The site on this Streptomyces helix-turn-helix transcriptional regulator posed a problem of mixed chemistry. Acidic side chains lay close to arginines and small hydrophobic residues, so an antibody had to accommodate both signs of charge while covering nonpolar surface. All structures and effects described here came from prediction and may not reflect real binding.

Target: MPSEVTSRVKQQRLRRGMTQQDLADKCAQAGVSVDESQISRIERGIFMPRPRLRAVLAELLELDIDDFEQIRQPDIEMSGSAA

Starting antibody Fv: VH: DVQLQESGPSLVKPSQTLSLTCSVTGDSVTSSYWSWIRKFPGNRLEYMGYVRDDGRTRYNPSLKSRISITRDTSKNQYYLDLNSVTTEDTATYYCANNRLIYWGQGTLVTVSA VL: DIVLTQSPATLSVTPGNSVSLSCRASQSIYMLLHWYQQKSHESPRLLIKFAKILESGIPSRFSGSGSGTDFTLSINSVETEDFGMYFCQQAPVQIKTFGGGTKLEIK

Here is the predicted structure of the unmutated complex.
Amino acid sequence: MPSEVTSRVKQQRLRRGMTQQDLADKCAQAGVSVDESQISRIERGIFMPRPRLRAVLAELLELDIDDFEQIRQPDIEMSGSAA
Amino acid sequence: DVQLQESGPSLVKPSQTLSLTCSVTGDSVTSSYWSWIRKFPGNRLEYMGYVRDDGRTRYNPSLKSRISITRDTSKNQYYLDLNSVTTEDTATYYCANNRLIYWGQGTLVTVSA
Amino acid sequence: DIVLTQSPATLSVTPGNSVSLSCRASQSIYMLLHWYQQKSHESPRLLIKFAKILESGIPSRFSGSGSGTDFTLSINSVETEDFGMYFCQQAPVQIKTFGGGTKLEIK
Repeated sequence: MPSEVTSRVKQQRLRRGMTQQDLADKCAQAGVSVDESQISRIERGIFMPRPRLRAVLAELLELDIDDFEQIRQPDIEMSGSAA
Repeated sequence: DVQLQESGPSLVKPSQTLSLTCSVTGDSVTSSYWSWIRKFPGNRLEYMGYVRDDGRTRYNPSLKSRISITRDTSKNQYYLDLNSVTTEDTATYYCANNRLIYWGQGTLVTVSA
Repeated sequence: DIVLTQSPATLSVTPGNSVSLSCRASQSIYMLLHWYQQKSHESPRLLIKFAKILESGIPSRFSGSGSGTDFTLSINSVETEDFGMYFCQQAPVQIKTFGGGTKLEIK
């Protein structure tokens, strides 16, 4: 069952009808400052969220820690973690 | 509106398998994570585990390999099987979504000879 | 494993008075602490999420505070419908845990 790899973060956000800004706002309400730009980079697999943000995203979006490990390819450093 | 309802036997003998069904309406079992929780006499709550939207599971280590959570997507149901029960498994069992916002009404299961 | 310790185990209050219920985590859980109410013969109901955020439909007399290891649920001017069990629940891990509960009862 091959398909285009879709970010679990993006998939779960879209299932809940949330924009990237909506998700950033909910993270801030949960005590973790993040902006839309960082959410975008996480969803594109460019940036691994730090443990605190990972825990908040997992709770907000019903994710496992393992889902974040699928965001980043282990053999490739993307052009900067902030890009 | 999401609704959950537990069903199954109210009495199970020691050493048998406790089997419960959660029927979900208002959402799909393939769209979310779904959990089982139990409340013992004395009001202690224990989170038992969940099944993911893709069918994978994660279980409370305290239940080791005794627990199995499965689903039937065509019936929009998910299930709890708890093997080798003892009287210490007597509890009210709840199904709930994983964020614990929507809960079933709960079903008392007594384990007794 | 993270242990949540709730105190007191039982809290007796006259309706109209205010109360605070404590939940202490054995390690920092940041803001990842939720509060539930369970009345007799009912399922648990979410009151407060992320320590401080009131769930939709919950009366404003309920509020939450704290972060890290020490959390408080406050009820201003307790009403008769508020009596029952209160549980804290942490969720930074996949297997959630609950505190032992506080029973709020009429004095």

Numbering runs sequentially along each chain. Antibody residues are marked heavy or light, and all others belong to the target. The starting antibody served as the first working design.

## Variant 1: heavy 33, light 94

With tryptophan in place of heavy Tyr33 and asparagine in place of light Gln94, predicted affinity stayed put. Tryptophan gave up the tyrosine's hydrogen bond to Arg8 but added packing against Asp64. Asparagine gained hydrogen bonds to Asp64 and the Ile65 backbone. Gains and losses may have cancelled, and neither edit was kept.

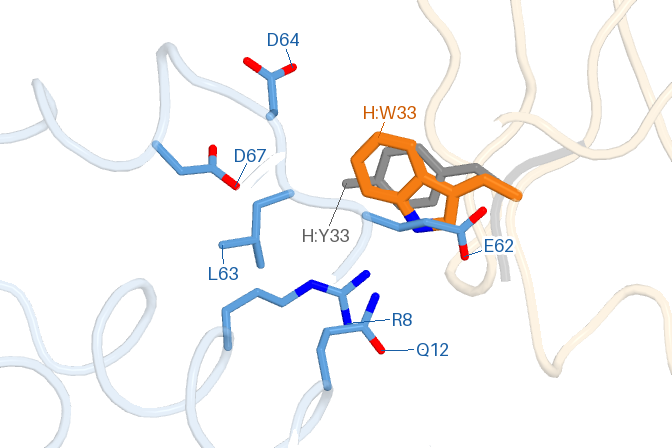
Tryptophan in place of heavy Tyr33 near Arg8, Glu62 and Asp64, with the old side chain gray, the new one orange and target residues blue. These views use one predicted model apiece and draw its polar contacts as dashes; the text counts only contacts that most of the models share.

## Variant 2: light 50

Tyrosine in place of light Phe50, in CDR-L2, matched the working design in predicted binding and was not adopted. Either ring lay against Ala30, Glu59 and Leu60, and the hydroxyl found no partner.

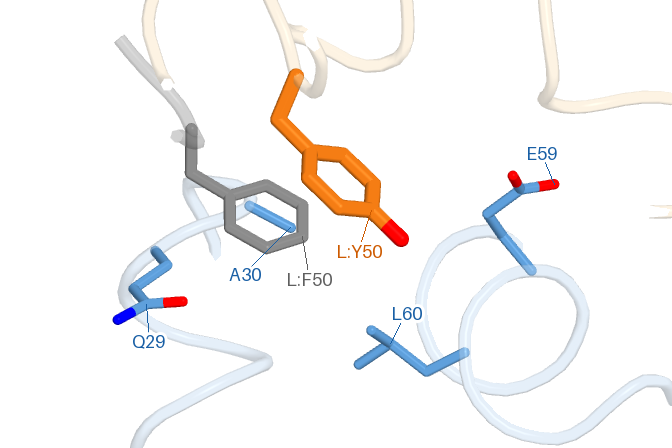
Tyrosine in place of light Phe50, beside Ala30, Glu59 and Leu60.

## Variant 3: light 30

Relative to the working design, arginine in place of light Tyr30 weakened the predicted interaction. This CDR-L1 tyrosine had rested against Arg52. Arginine did too, but brought positive charges together, probably at a cost.

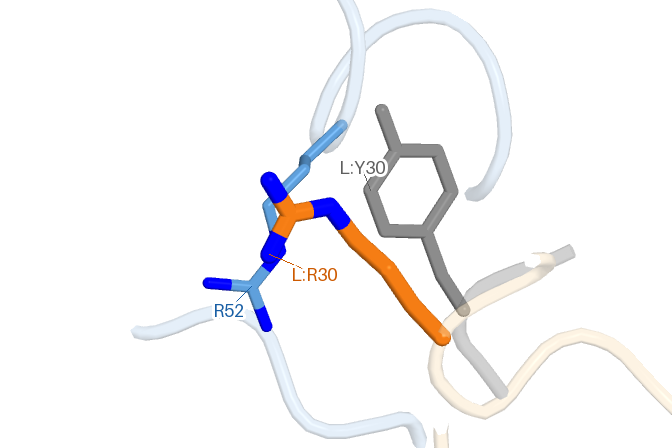
Arginine in place of light Tyr30 near Arg52, with the old binder overlaid on the new pose.

## Variant 4: light 53

Introducing serine in place of light Ile53 brought no shift in predicted binding. Isoleucine had packed against Gln29, which serine scarcely reached, suggesting that this contact mattered little. Isoleucine stayed.

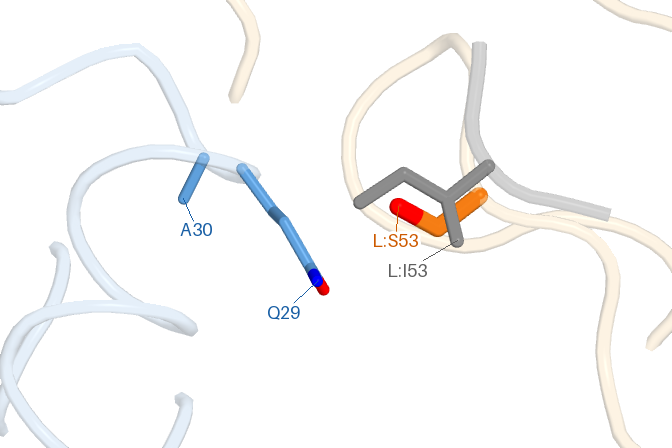
Serine in place of light Ile53, near Gln29 and Ala30.

## Variant 5: light 30

With serine in place of light Tyr30, predicted affinity fell. Serine carried no repelling charge but only grazed Arg52. Together with variant 3, this suggested a need for the ring itself, whose face can sit favorably against a guanidinium group.

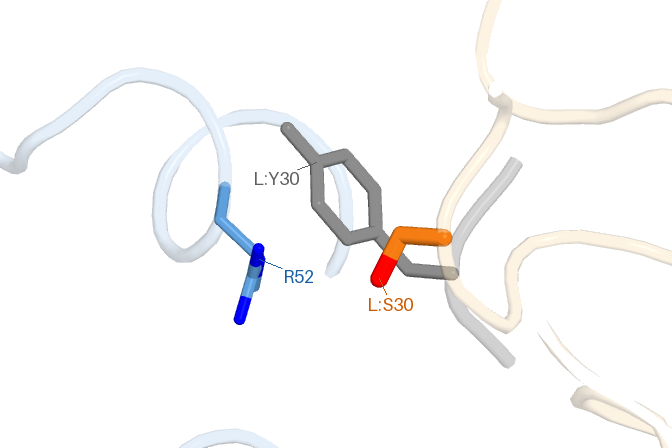
Serine in place of light Tyr30, beside Arg52.

## Variant 6: heavy 53 and 56

Proline in place of heavy Asp53 and phenylalanine in place of heavy Arg56 left the working design the better predicted binder. The aspartate's salt bridges to Arg8 and Arg15 vanished, and neither new CDR-H2 residue held a steady contact. The pose shifted, and heavy Ser32 lost its hydrogen bond to Glu62. Lost charge pairing was a plausible cause, though neither edit was tested alone.

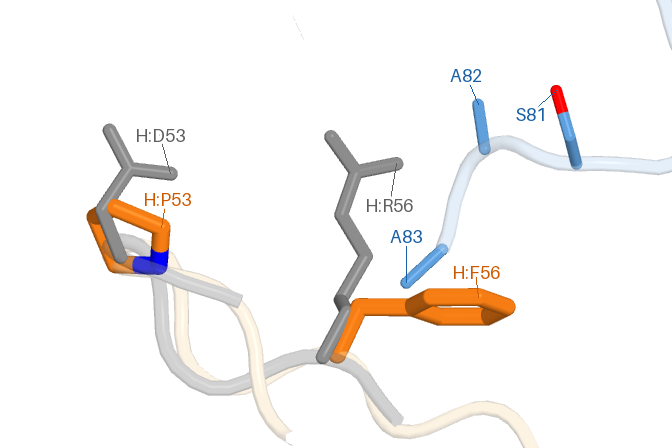
Proline in place of heavy Asp53 and phenylalanine in place of heavy Arg56, with Ser81, Ala82 and Ala83 drawn and the old binder overlaid on the new pose.

## Variant 7: light 91

Isoleucine in place of light Ala91 made the predicted interaction neither stronger nor weaker. Despite its bulk, it touched Glu59 less than alanine had, while packing against Val56 passed from light Leu32 to light Phe50. Alanine was retained.

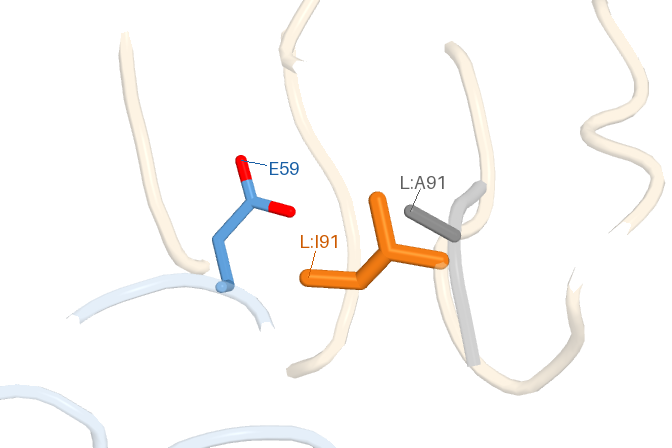
Isoleucine in place of light Ala91 near Glu59, with the old binder overlaid on the new pose.

## Variant 8: light 53 and 93

Introducing valine in place of light Ile53 and threonine in place of light Val93 improved predicted binding, and this became the working design. Valine still packed against Gln29, light 93 made no steady contact before or after, and heavy Tyr33 lost its hydrogen bond to Arg8. The contacts did not explain the gain.

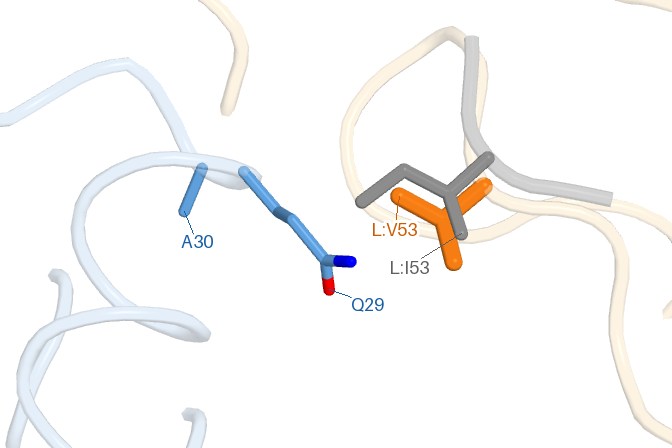
Valine in place of light Ile53, near Gln29 and Ala30.

## Variant 9: heavy 50, light 32

With phenylalanine in place of heavy Tyr50 and glycine in place of light Leu32, predicted affinity decreased. Removing the hydroxyl cost a hydrogen bond to Asp64, while glycine abandoned the leucine's hydrophobic contact with Ala55 and Val56. Either loss could have been responsible.

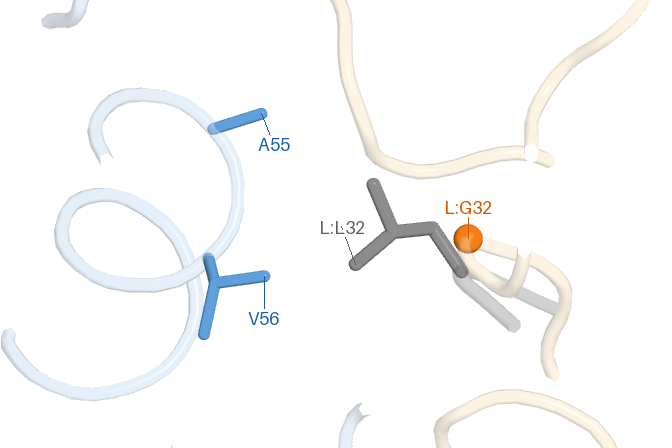
Glycine in place of light Leu32, opposite Ala55 and Val56.

## Variant 10: light 31

Glutamine in place of light Met31 outperformed the working design in predicted binding and was carried forward. Both side chains packed against Ala30, so the contacts offered no explanation. A polar amide may simply have suited this spot better.

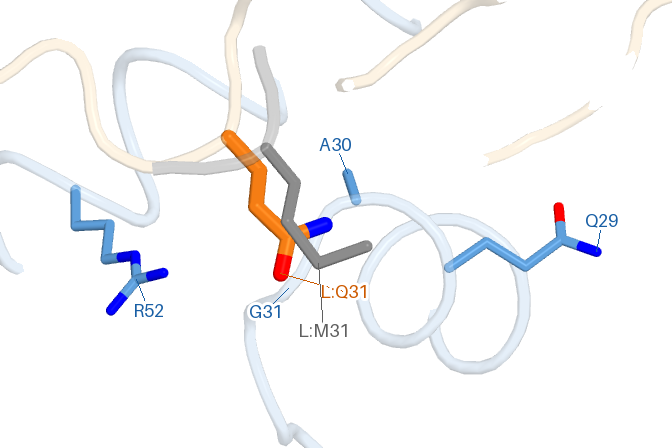
Glutamine in place of light Met31, near Gln29, Ala30 and Gly31.

## Variant 11: heavy 33, light 31

Histidine in place of heavy Tyr33 and methionine in place of light Gln31 weakened the predicted interaction. The smaller histidine hydrogen-bonded to the Glu62 backbone but no longer packed against that residue, and methionine only brushed Ala30. Undoing the previous gain probably contributed, leaving the histidine's share uncertain.

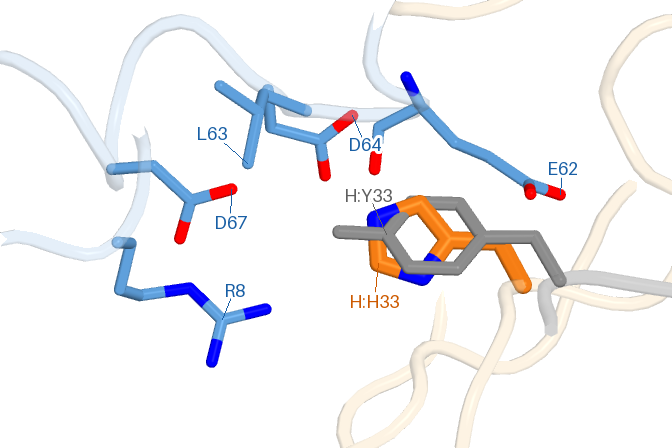
Histidine in place of heavy Tyr33, near Glu62, Leu63 and Asp64.

## Variant 12: light 92 and 94

Introducing lysine in place of light Pro92 and asparagine in place of light Gln94 improved predicted binding, and both CDR-L3 edits joined the working design. Like proline, lysine made only glancing contact. Asparagine kept the packing against Asp64 and added a hydrogen bond to the Ile65 backbone. That bond may have helped, but it had also formed in variant 1 without net benefit.

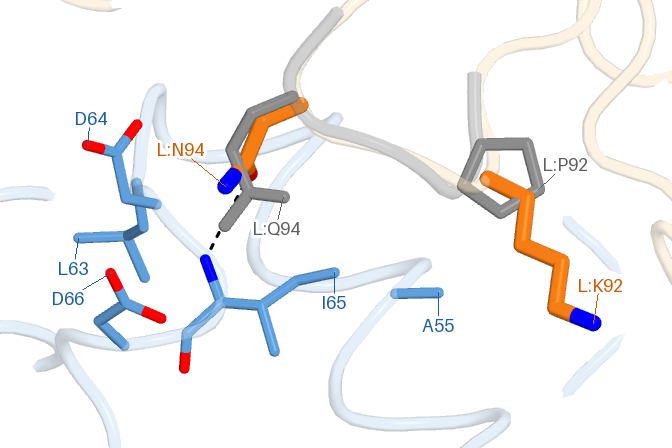
Lysine in place of light Pro92 and asparagine in place of light Gln94, near Ala55, Asp64 and Ile65.

## Variant 13: heavy 58, light 50

With tyrosine in place of both heavy Arg58 and light Phe50, predicted affinity dropped. At heavy 58, salt bridges to Asp64 and Asp66 gave way to a hydrogen bond and packing with Asp64 alone. The light edit preserved its contacts and had been neutral in variant 2, making the lost charge the likelier cause.

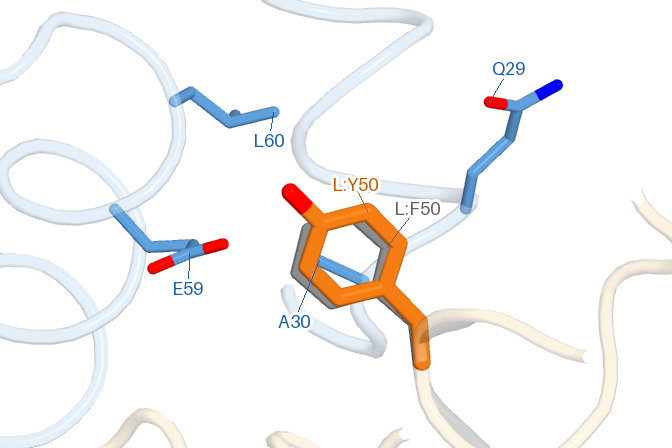
Tyrosine in place of light Phe50, against Ala30, Glu59 and Leu60.

## Variant 14: light 50 and 94

Asparagine in place of light Phe50 and lysine in place of light Asn94 left the working design by far the better predicted binder. Light 50 kept contact with Ala30 but lost Glu59 and Leu60. Lysine traded the Ile65 backbone bond for a salt bridge to Asp66, which heavy Arg58 relinquished. Light Lys96 likewise lost Glu59 as heavy Arg99 engaged it. The new charge pairs apparently just replaced old ones, without offsetting the other losses.

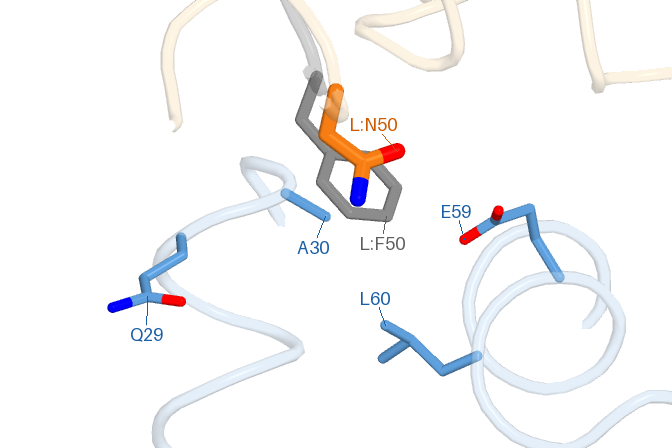
Asparagine in place of light Phe50, near Ala30, Glu59 and Leu60.

## Variant 15: heavy 50 and 52

Tryptophan in place of heavy Tyr50 and lysine in place of heavy Arg52 left the predicted interaction about as strong, and were not kept. Tryptophan packed against Asp64 without the tyrosine's hydrogen bond. Lysine lost the arginine's salt bridges to Asp64 and Asp67, along with its unfavorable proximity to Arg8. Heavy Arg56 took over those bridges, which probably compensated.

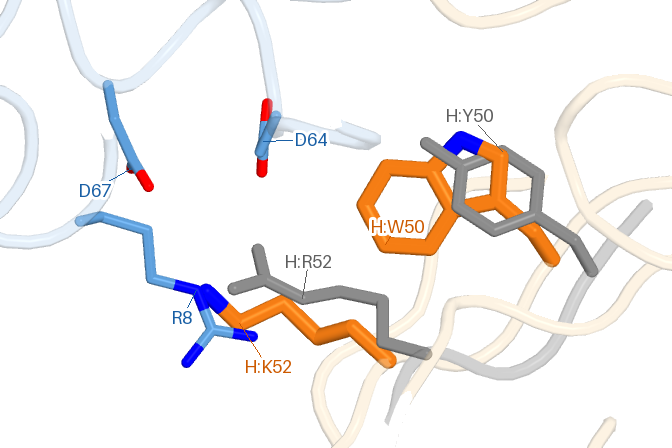
Tryptophan in place of heavy Tyr50 and lysine in place of heavy Arg52, near Arg8, Asp64 and Asp67.

## Variant 16: light 30 and 50

Introducing glycine in place of light Tyr30 and leucine in place of light Phe50 brought a decline in predicted binding. Glycine lost touch with Arg52, and leucine reached Ala30 but not Glu59 or Leu60. Their separate costs were unknown, but the result fitted a preference for rings at both positions.

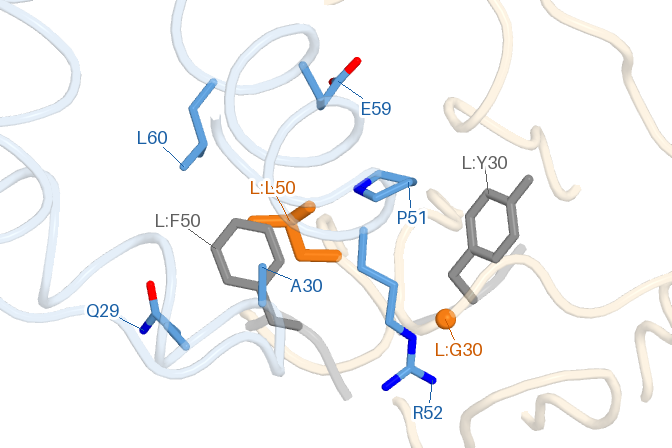
Glycine in place of light Tyr30 and leucine in place of light Phe50, near Ala30, Arg52, Glu59 and Leu60.

## Variant 17: heavy 52, light 32

With glutamine in place of heavy Arg52 and tryptophan in place of light Leu32, predicted affinity decreased. Glutamine offered only a hydrogen bond to Asp67, and this time heavy Arg56 bridged to Asp67 but not Asp64, while approaching Arg8. Tryptophan still covered Ala55 and Val56, exchanging Glu59 for Arg52 and a hydrogen bond to the Ala30 backbone. Poorer charge pairing may have outweighed these additions, though the edits were not separated.

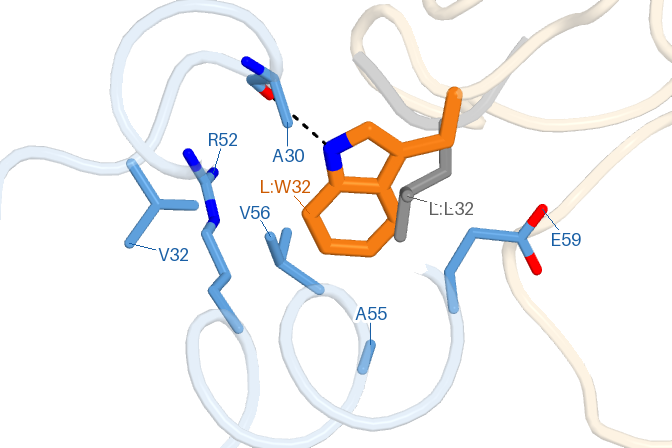
Tryptophan in place of light Leu32, among Ala30, Arg52, Ala55 and Val56.

## The resulting design

Variant 12 was best overall, with a confidently modelled interface and far better predicted binding than the start. It carried light Gln31, Val53, Lys92, Thr93 and Asn94, with the heavy chain unchanged.

Final sequence: VH: DVQLQESGPSLVKPSQTLSLTCSVTGDSVTSSYWSWIRKFPGNRLEYMGYVRDDGRTRYNPSLKSRISITRDTSKNQYYLDLNSVTTEDTATYYCANNRLIYWGQGTLVTVSA VL: DIVLTQSPATLSVTPGNSVSLSCRASQSIYQLLHWYQQKSHESPRLLIKFAKVLESGIPSRFSGSGSGTDFTLSINSVETEDFGMYFCQQAKTNIKTFGGGTKLEIK

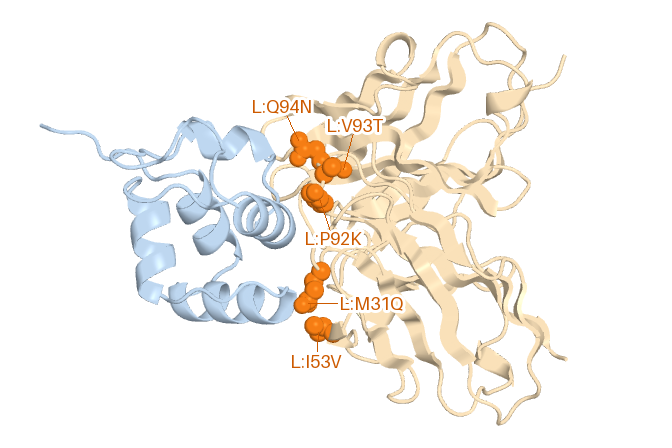
The final complex, with the target pale blue, the binder pale orange and side chains differing from the start as orange spheres.

## What the target asked of a binder

The predictions favored complementary charge on the heavy chain: Asp53 facing the target's Arg8 and Arg15, and Arg58 with another CDR-H2 arginine facing its Asp64, Asp66 and Asp67. Heavy Ser32 and Tyr33 held Glu62, and heavy Tyr50 held Asp64.

On the light chain, they favored tyrosine at 30 against Arg52, leucine at 32 over Ala55 and Val56, and phenylalanine or tyrosine at 50 across Ala30, Glu59 and Leu60. Light His34 and Lys96 supplied polar partners for Glu59. Glutamine was preferred to methionine at light 31, and asparagine at light 94 reached the Ile65 backbone, whereas light 53 and 91 tolerated changes in size.

The predictions argued against placing positive charge beside Arg52, shrinking the light chain's contacting rings, or removing salt bridges that no neighbor could take over, although much of this evidence came from paired edits.